# Fitting a nanobody to a charged helical surface

This site on a DUF1858 domain-containing protein from Eubacteriales posed a mixed chemical problem. Small nonpolar side chains lay among charged ones, so a binder had to cover the former while finding partners for the latter. All structures and binding outcomes here came from computation, not experiment.

Target: MTKEVIDMAKVTKDMLIGEIIGLDPQMPVVLMEGGMHCVGCPSSQAESLEEAAMVHGIEPDVLVARLNAYLDSVSK

Starting nanobody: QLQLVESGGGLVQAGGSLRLSCTASGSTTGEGWFRQGPGKEREFVAYIDLRLGSTYYADSVKGRFTISRDNAKNTLYLQMNSLKSEDTAVYYCAAEDAGKKYSVVWGKGTRVTVSS

Modelled complex:
Amino acid sequence: MTKEVIDMAKVTKDMLIGEIIGLDPQMPVVLMEGGMHCVGCPSSQAESLEEAAMVHGIEPDVLVARLNAYLDSVSK
Amino acid sequence: QLQLVESGGGLVQAGGSLRLSCTASGSTTGEGWFRQGPGKEREFVAYIDLRLGSTYYADSVKGRFTISRDNAKNTLYLQMNSLKSEDTAVYYCAAEDAGKKYSVVWGKGTRVTVSS
Repeated sequence: MTKEVIDMAKVTKDMLIGEIIGLDPQMPVVLMEGGMHCVGCPSSQAESLEEAAMVHGIEPDVLVARLNAYLDSVSK
Repeated sequence: QLQLVESGGGLVQAGGSLRLSCTASGSTTGEGWFRQGPGKEREFVAYIDLRLGSTYYADSVKGRFTISRDNAKNTLYLQMNSLKSEDTAVYYCAAEDAGKKYSVVWGKGTRVTVSS
């Protein structure tokens, strides 16, 4: 692995759910643990993380932090 | 119900250090620090996942701030070194409630003022 490639894998709240689940094979599981029960639905995958979090009553900023902490942990 | 109490804020000169504390009244699965500067939106500072132990920092604080936890005291810390005037903000701790899935609780905030 290269040092710069590790730092490029970051989730932002305006990314689509479909983009996020493509970052790592476990992202659907991490999202579901954070409250995103319908990550496999086509309509859910077209929503931004912020939109989906709002629908589920989830704090998007804390969820983004959780996802990025996870991504950092697996890139090592 | 889960409650969070911050402390450790104050006035400090630029280049100085300060440690914030946040004590939780119950079990959490992840904890973090956010801050809101004058006239700005709240922004992310640092996060720790309590199950995995993994951490994540905003680019603006990497290398200067360290998040840590004392599990015996149920207390989250933020060690802030090399403080700058742009670090002036009200700092909030936030926690994911272990007993209420998908629920986040916020502290009342502790004020940090960095004088130049």

Numbering is sequential along each chain, not by an antibody scheme. Initially, the nanobody's aromatic residues lay along the target helix bearing Val62, Ala65, Arg66 and Ala69. A script chose replacements in the nanobody, each made on the best design so far, the incumbent.

## 1. Ser54Leu and Tyr102Gln

Ser54Leu with Tyr102Gln tightened the predicted hold, and both were carried forward. Position 54 traded a hydrogen bond to the target's Ala69 backbone for packing that extended to Ser73. Gln102 kept contact with target Gly35 but lost Gly34 and His37. This comparison could not divide the credit.

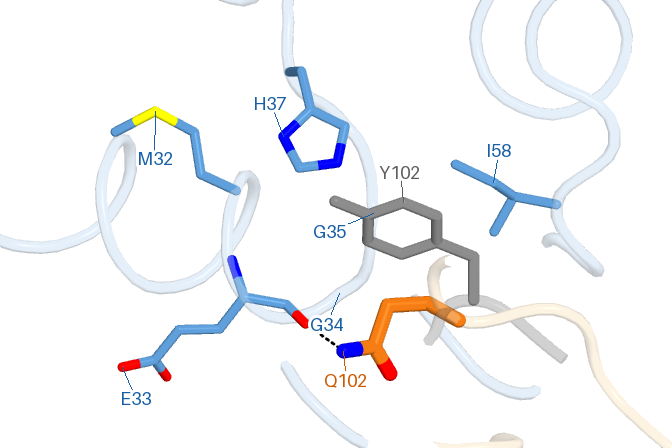
Tyr102Gln near target Gly34, Gly35 and His37, with the old side chain gray, the new orange and the target blue. Here and below, any dashes link polar atoms that lie close in one sampled model; a bond that most other predictions lack is treated as absent in the text.

## 2. Tyr47Phe and Glu96Ala

Computed binding strength with Tyr47Phe and Glu96Ala was far below the incumbent's, and no reliable pose emerged. Tyr47 had hydrogen-bonded to target Arg66, and Glu96 had formed a salt bridge with it. Removing both partners probably left that arginine poorly satisfied.

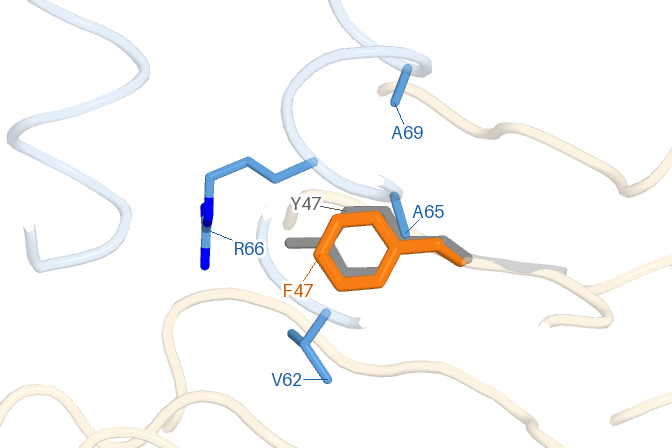
Tyr47Phe beside target Ala65, Arg66 and Ala69.

## 3. Lys101Gly

Set against the incumbent, Lys101Gly was about equal in predicted binding and was not kept. Lysine had made no stable contact, and glycine only grazed target Gly35 and Ile58. A new hydrogen bond from nanobody Tyr56 to target Lys10 brought no evident benefit.

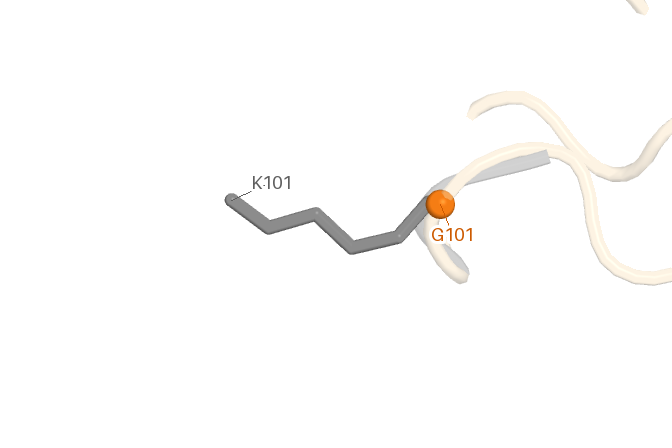
Lys101Gly, with no target residue near enough to draw.

## 4. Tyr47Trp, Arg51Asn and Tyr56Lys

Tyr47Trp, Arg51Asn and Tyr56Lys together were predicted to be strongly affinity-reducing, leaving the pose uncertain. The two tyrosines had covered the target helix from Ala65 to Asp72, while Arg51 had paired with target Glu33. Disturbing any of these could have been responsible.

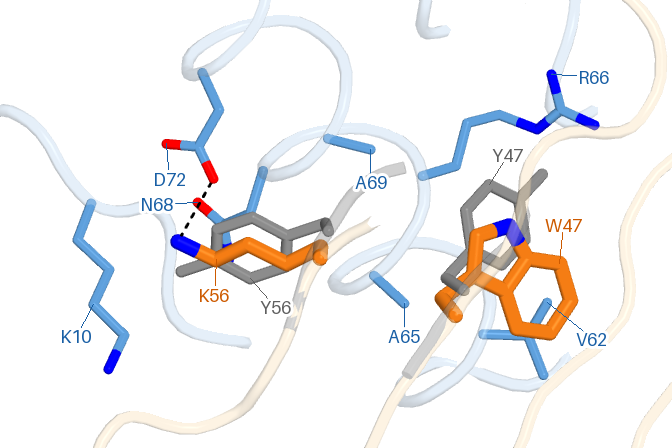
Tyr56Lys and Tyr47Trp near target Arg66, Ala69 and Asp72.

## 5. Ala98Gly, Gly99Thr and Lys101Gly

With Ala98Gly, Gly99Thr and Lys101Gly, expected affinity increased, and all three entered the incumbent. Positions 98 and 99 made no lasting target contact before or after, and Gly101 merely brushed target Gly35 and Ile58. The contacts did not explain the gain, though altered loop shape was a possibility.

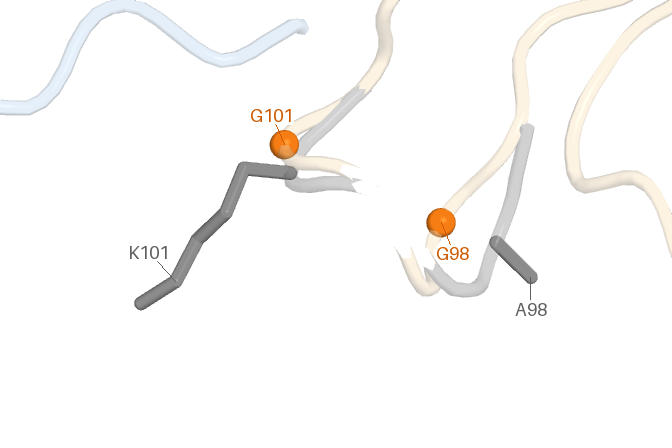
Lys101Gly and Ala98Gly, with no target residue within drawing range.

## 6. Thr55Ala, Glu96His and Gly101Ser

Thr55Ala, Glu96His and Gly101Ser made the modelled hold much looser, with no dependable pose. Thr55 and Gly101 had hardly met the target, whereas Glu96 had packed against its Val62 and paired with its Arg66. The lost carboxylate was the likeliest cause, although it was not tested alone.

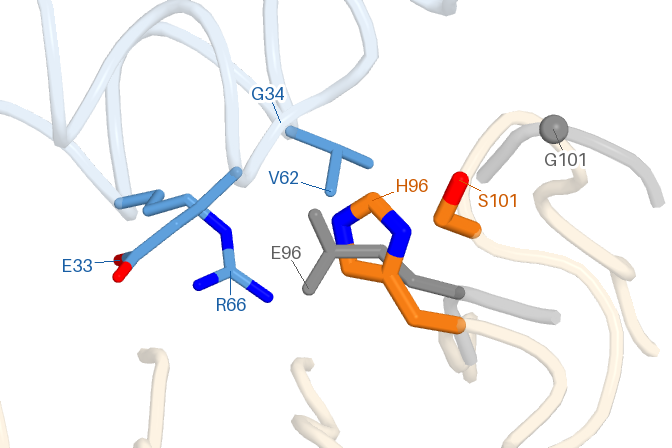
Glu96His and Gly101Ser with target Val62 and Arg66.

## 7. Tyr47Trp, Arg51His and Gln102Met

Predicted binding strength fell far below the incumbent's with Tyr47Trp, Arg51His and Gln102Met. The original residues had supplied a hydrogen bond to target Arg66, a salt bridge to target Glu33 and a hydrogen bond to that glutamate's backbone, respectively. Their replacements could not be placed reliably.

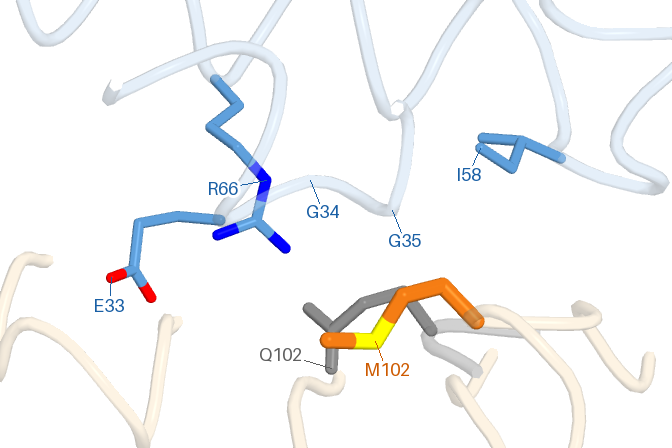
Gln102Met near target Glu33, Gly34 and Gly35.

## 8. Gly101Leu

Gly101Leu was inferior to the incumbent in computed binding. Leucine found no steady partner where glycine had skimmed the target. Elsewhere, nanobody Trp106 gained packing against target Val62, but nanobody Thr29 lost its hydrogen bond to target Arg66, suggesting a shift in seating.

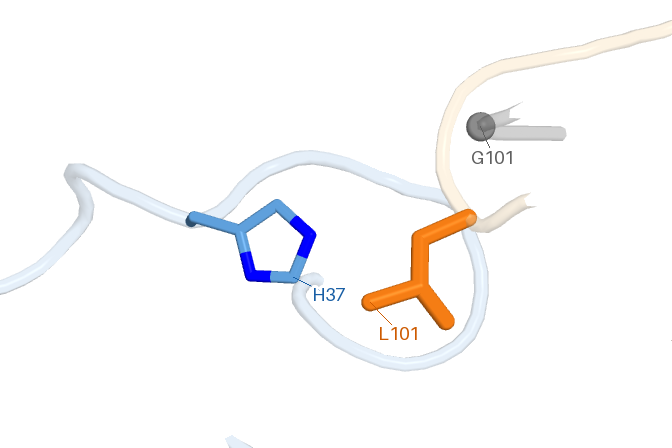
Gly101Leu near target His37.

## 9. Gly101Trp

Gly101Trp was classed as affinity-reducing in the prediction. The indole reached target His37, replacing glycine's faint contacts with Gly35 and Ile58. That packing perhaps failed to repay the cost of fitting a bulky residue into this loop.

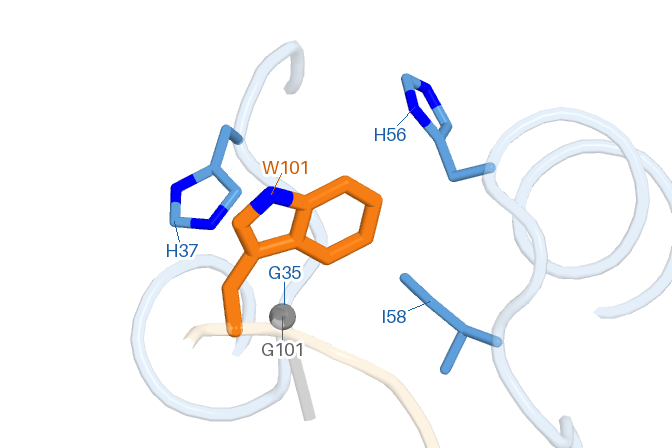
Gly101Trp with target Gly35, His37, His56 and Ile58.

## 10. Gly101Arg

With Gly101Arg, expected affinity decreased. Arginine also lay against target His37, but nanobody Gln102 lost its contacts with target Glu33 and Gly34, and nanobody Thr29 released target Arg66. The new contact apparently came at the expense of better ones.

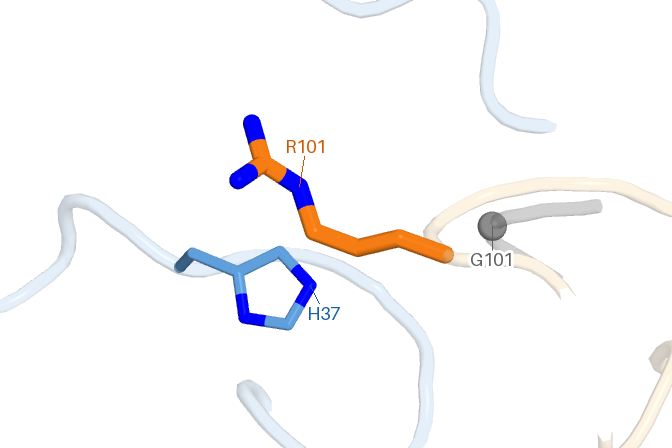
Gly101Arg beside target His37.

## 11. Gln102Tyr

The reversion Gln102Tyr loosened the predicted hold. Tyrosine still covered target Gly34 and Gly35 but lacked glutamine's hydrogen bond to the Glu33 backbone, and the bond from nanobody Thr29 to target Arg66 also disappeared. This single replacement suggested that an amide suited the exposed backbone better than a ring did.

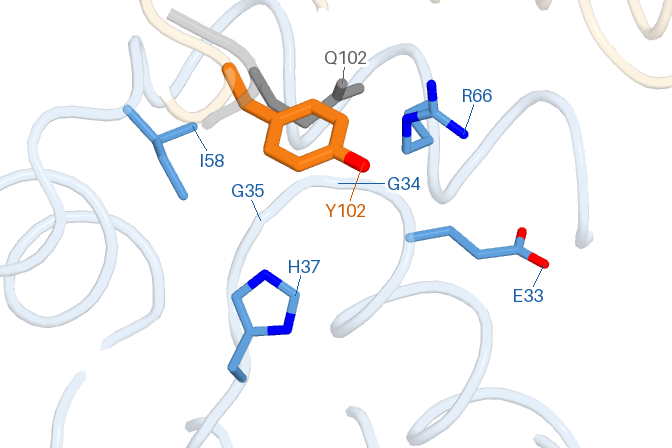
Gln102Tyr against target Glu33, Gly34 and Gly35.

## 12. Glu96Leu and Gln102Tyr

Modelled binding strength with Glu96Leu and Gln102Tyr was far lower than the incumbent's, and the pose was unresolved. Gln102Tyr alone had been less damaging, which implicated Glu96Leu. Leucine could plausibly pack against target Val62, but could not replace the salt bridge to Arg66.

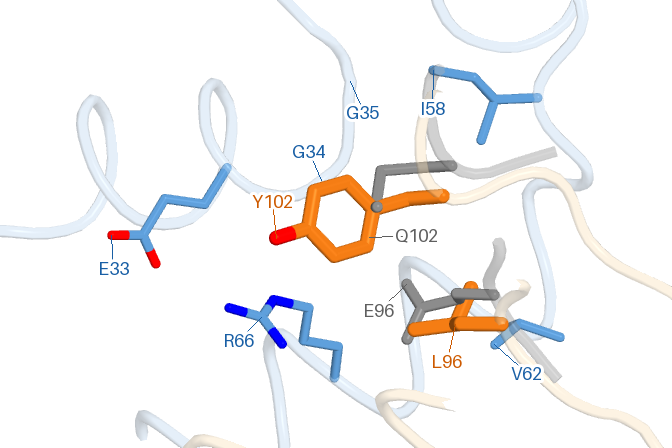
Gln102Tyr and Glu96Leu with target Gly34, Val62 and Arg66.

## 13. Tyr47Gln

Against the incumbent, Tyr47Gln was far inferior in predicted binding and gave no trustworthy pose. Tyrosine had rested on target Ala65, Arg66 and Ala69 while hydrogen-bonding to the arginine. Glutamine can also form hydrogen bonds, so the ring's shape and reach probably mattered.

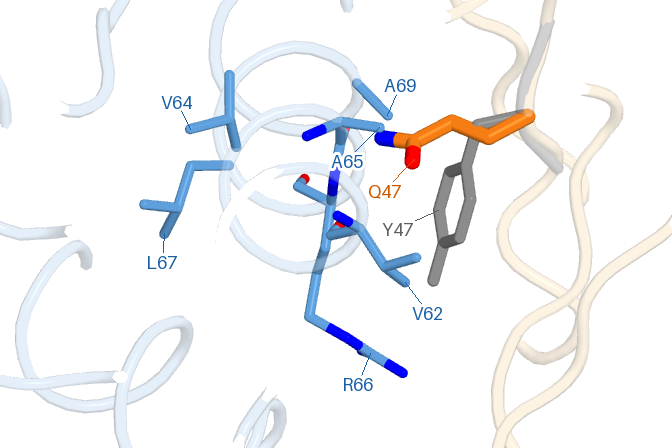
Tyr47Gln laid onto the earlier pose, near target Ala65, Arg66 and Ala69.

## 14. Leu52Arg

Leu52Arg was predicted to be affinity-enhancing and became the incumbent. Leucine had lacked a stable contact, whereas arginine packed against target Tyr70 and took over the salt bridge to target Glu33 from nanobody Arg51. Nanobody Trp106 also gained packing against target Val62. These gains apparently outweighed a new like-charge approach between nanobody Asp49 and target Glu33.

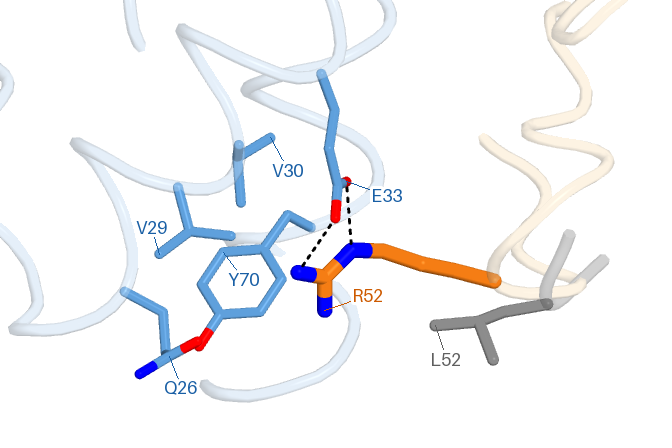
Leu52Arg near target Glu33 and Tyr70.

## 15. Tyr47Asn and Val104Arg

With Tyr47Asn and Val104Arg, expected affinity dropped sharply and no convincing pose remained. One replacement took the ring off the target helix, and the other put a long cation where valine had fitted against target Glu59 and Val62. Their effects could not be separated.

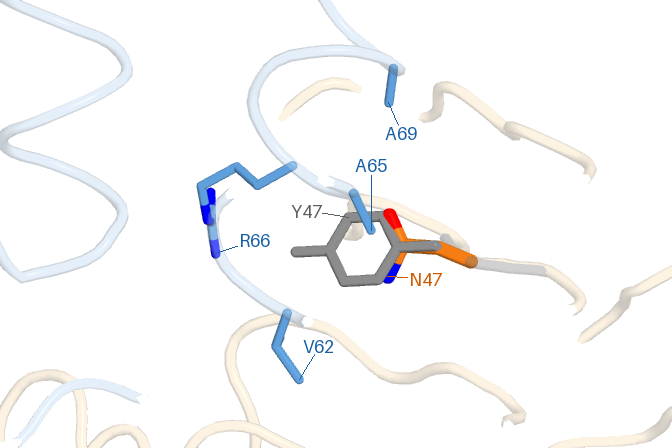
Tyr47Asn laid onto the earlier pose, beside target Ala65, Arg66 and Ala69.

## 16. Arg51Leu, Leu54Thr and Gln102Phe

Arg51Leu, Leu54Thr and Gln102Phe left the computed hold looser. Leu51 and Phe102 packed against target Glu33, and Thr54 kept leucine's partners. However, the hydrogen bond to the target's Glu33 backbone vanished, as did links from nanobody Thr29, Arg42 and Trp106 to target Arg66, Asp61 and Val62, respectively. Nonpolar contact seemed a poor substitute.

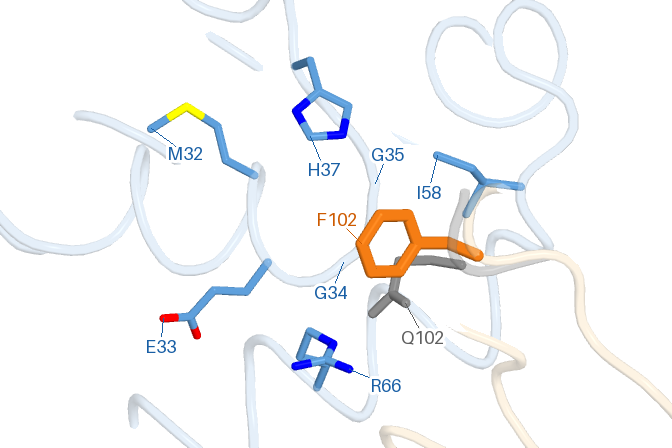
Gln102Phe near target Glu33, Gly34 and Gly35.

## 17. Arg52Leu and Leu54Ser

Predicted binding strength with the reversions Arg52Leu and Leu54Ser was lower than the incumbent's. Packing against target Tyr70 and Ser73 faded, although nanobody Arg51 recovered the salt bridge to target Glu33. Nanobody Arg42 and Tyr47 also lost polar bonds to target Asp61 and Arg66, which may have contributed.

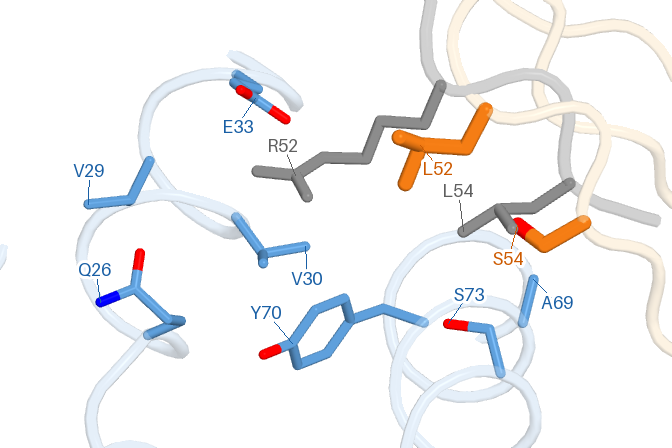
Leu54Ser and Arg52Leu with target Glu33, Ala69, Tyr70 and Ser73.

## 18. Gly30Glu

Gly30Glu was far inferior to the incumbent in modelled binding, with no settled pose. Glycine had lightly touched target Arg66, so an acid might have looked complementary. Crowding or backbone strain could have prevented pairing, but the contacts did not establish why.

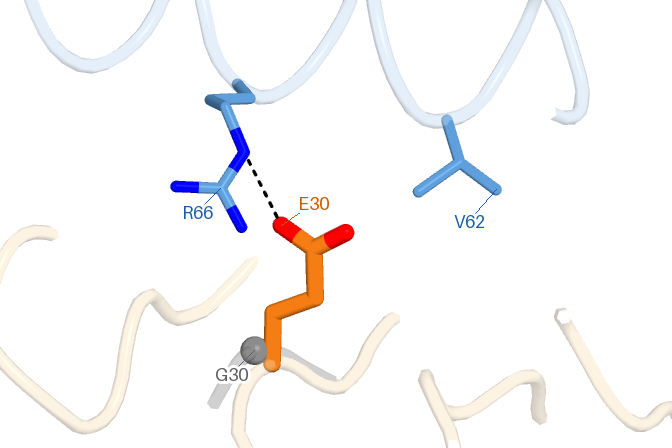
Gly30Glu near target Val62 and Arg66.

## 19. Arg52Ile

Arg52Ile was computed to be affinity-reducing. Isoleucine kept neither the salt bridge to target Glu33 nor the packing against Tyr70, and nanobody Trp106 lost contact with target Val62. Like leucine, it probably lacked the reach and charge that served this position.

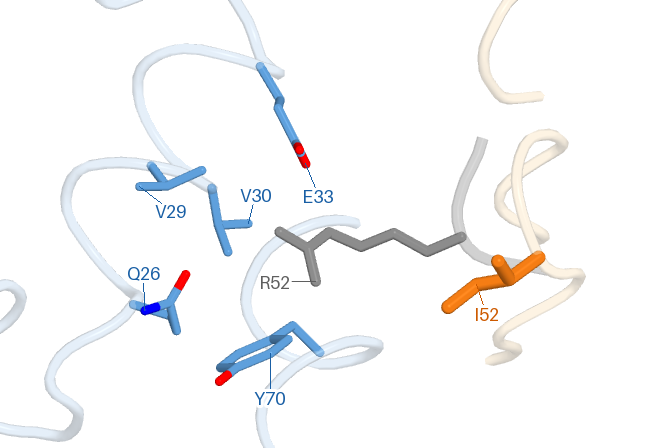
Arg52Ile near target Glu33 and Tyr70.

## What this target wanted

Design 14 was the overall best, with a confidently modelled interface and far better predicted binding than the start. It carried Leu52Arg, Ser54Leu, Ala98Gly, Gly99Thr, Lys101Gly and Tyr102Gln.

Final nanobody: QLQLVESGGGLVQAGGSLRLSCTASGSTTGEGWFRQGPGKEREFVAYIDLRRGLTYYADSVKGRFTISRDNAKNTLYLQMNSLKSEDTAVYYCAAEDGTKGQSVVWGKGTRVTVSS

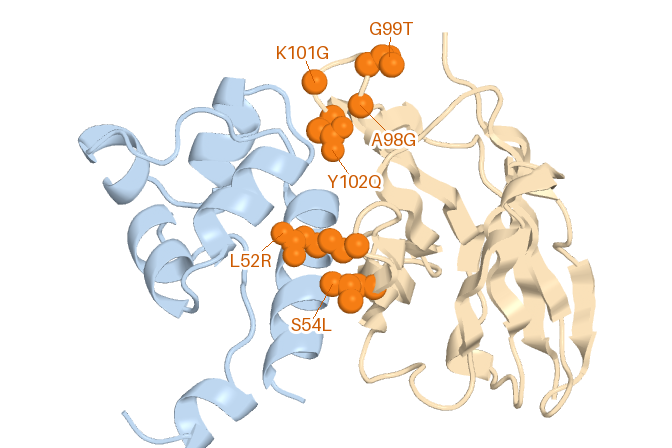
The final complex, with the target pale blue, the nanobody pale orange and changed side chains as orange spheres.

The predictions favored tyrosine at nanobody position 47 and glutamate at 96, which joined Thr29 and Asp49 around target Arg66. Nanobody Phe34, Phe44, Leu54, Tyr56, Val104 and Trp106 supplied packing along the helix, while Arg42 paired with target Glu59 and Asp61, and Asp59 with target Lys10. None of these supporting residues was tested alone.

Single replacements supported a long cation at 52 for target Glu33, glutamine at 102 for the nearby target backbone, and glycine over bulky residues at 101 once Gly98 and Thr99 were present. The predictions argued most strongly against glutamate at 30 and against every design that replaced Tyr47 or Glu96.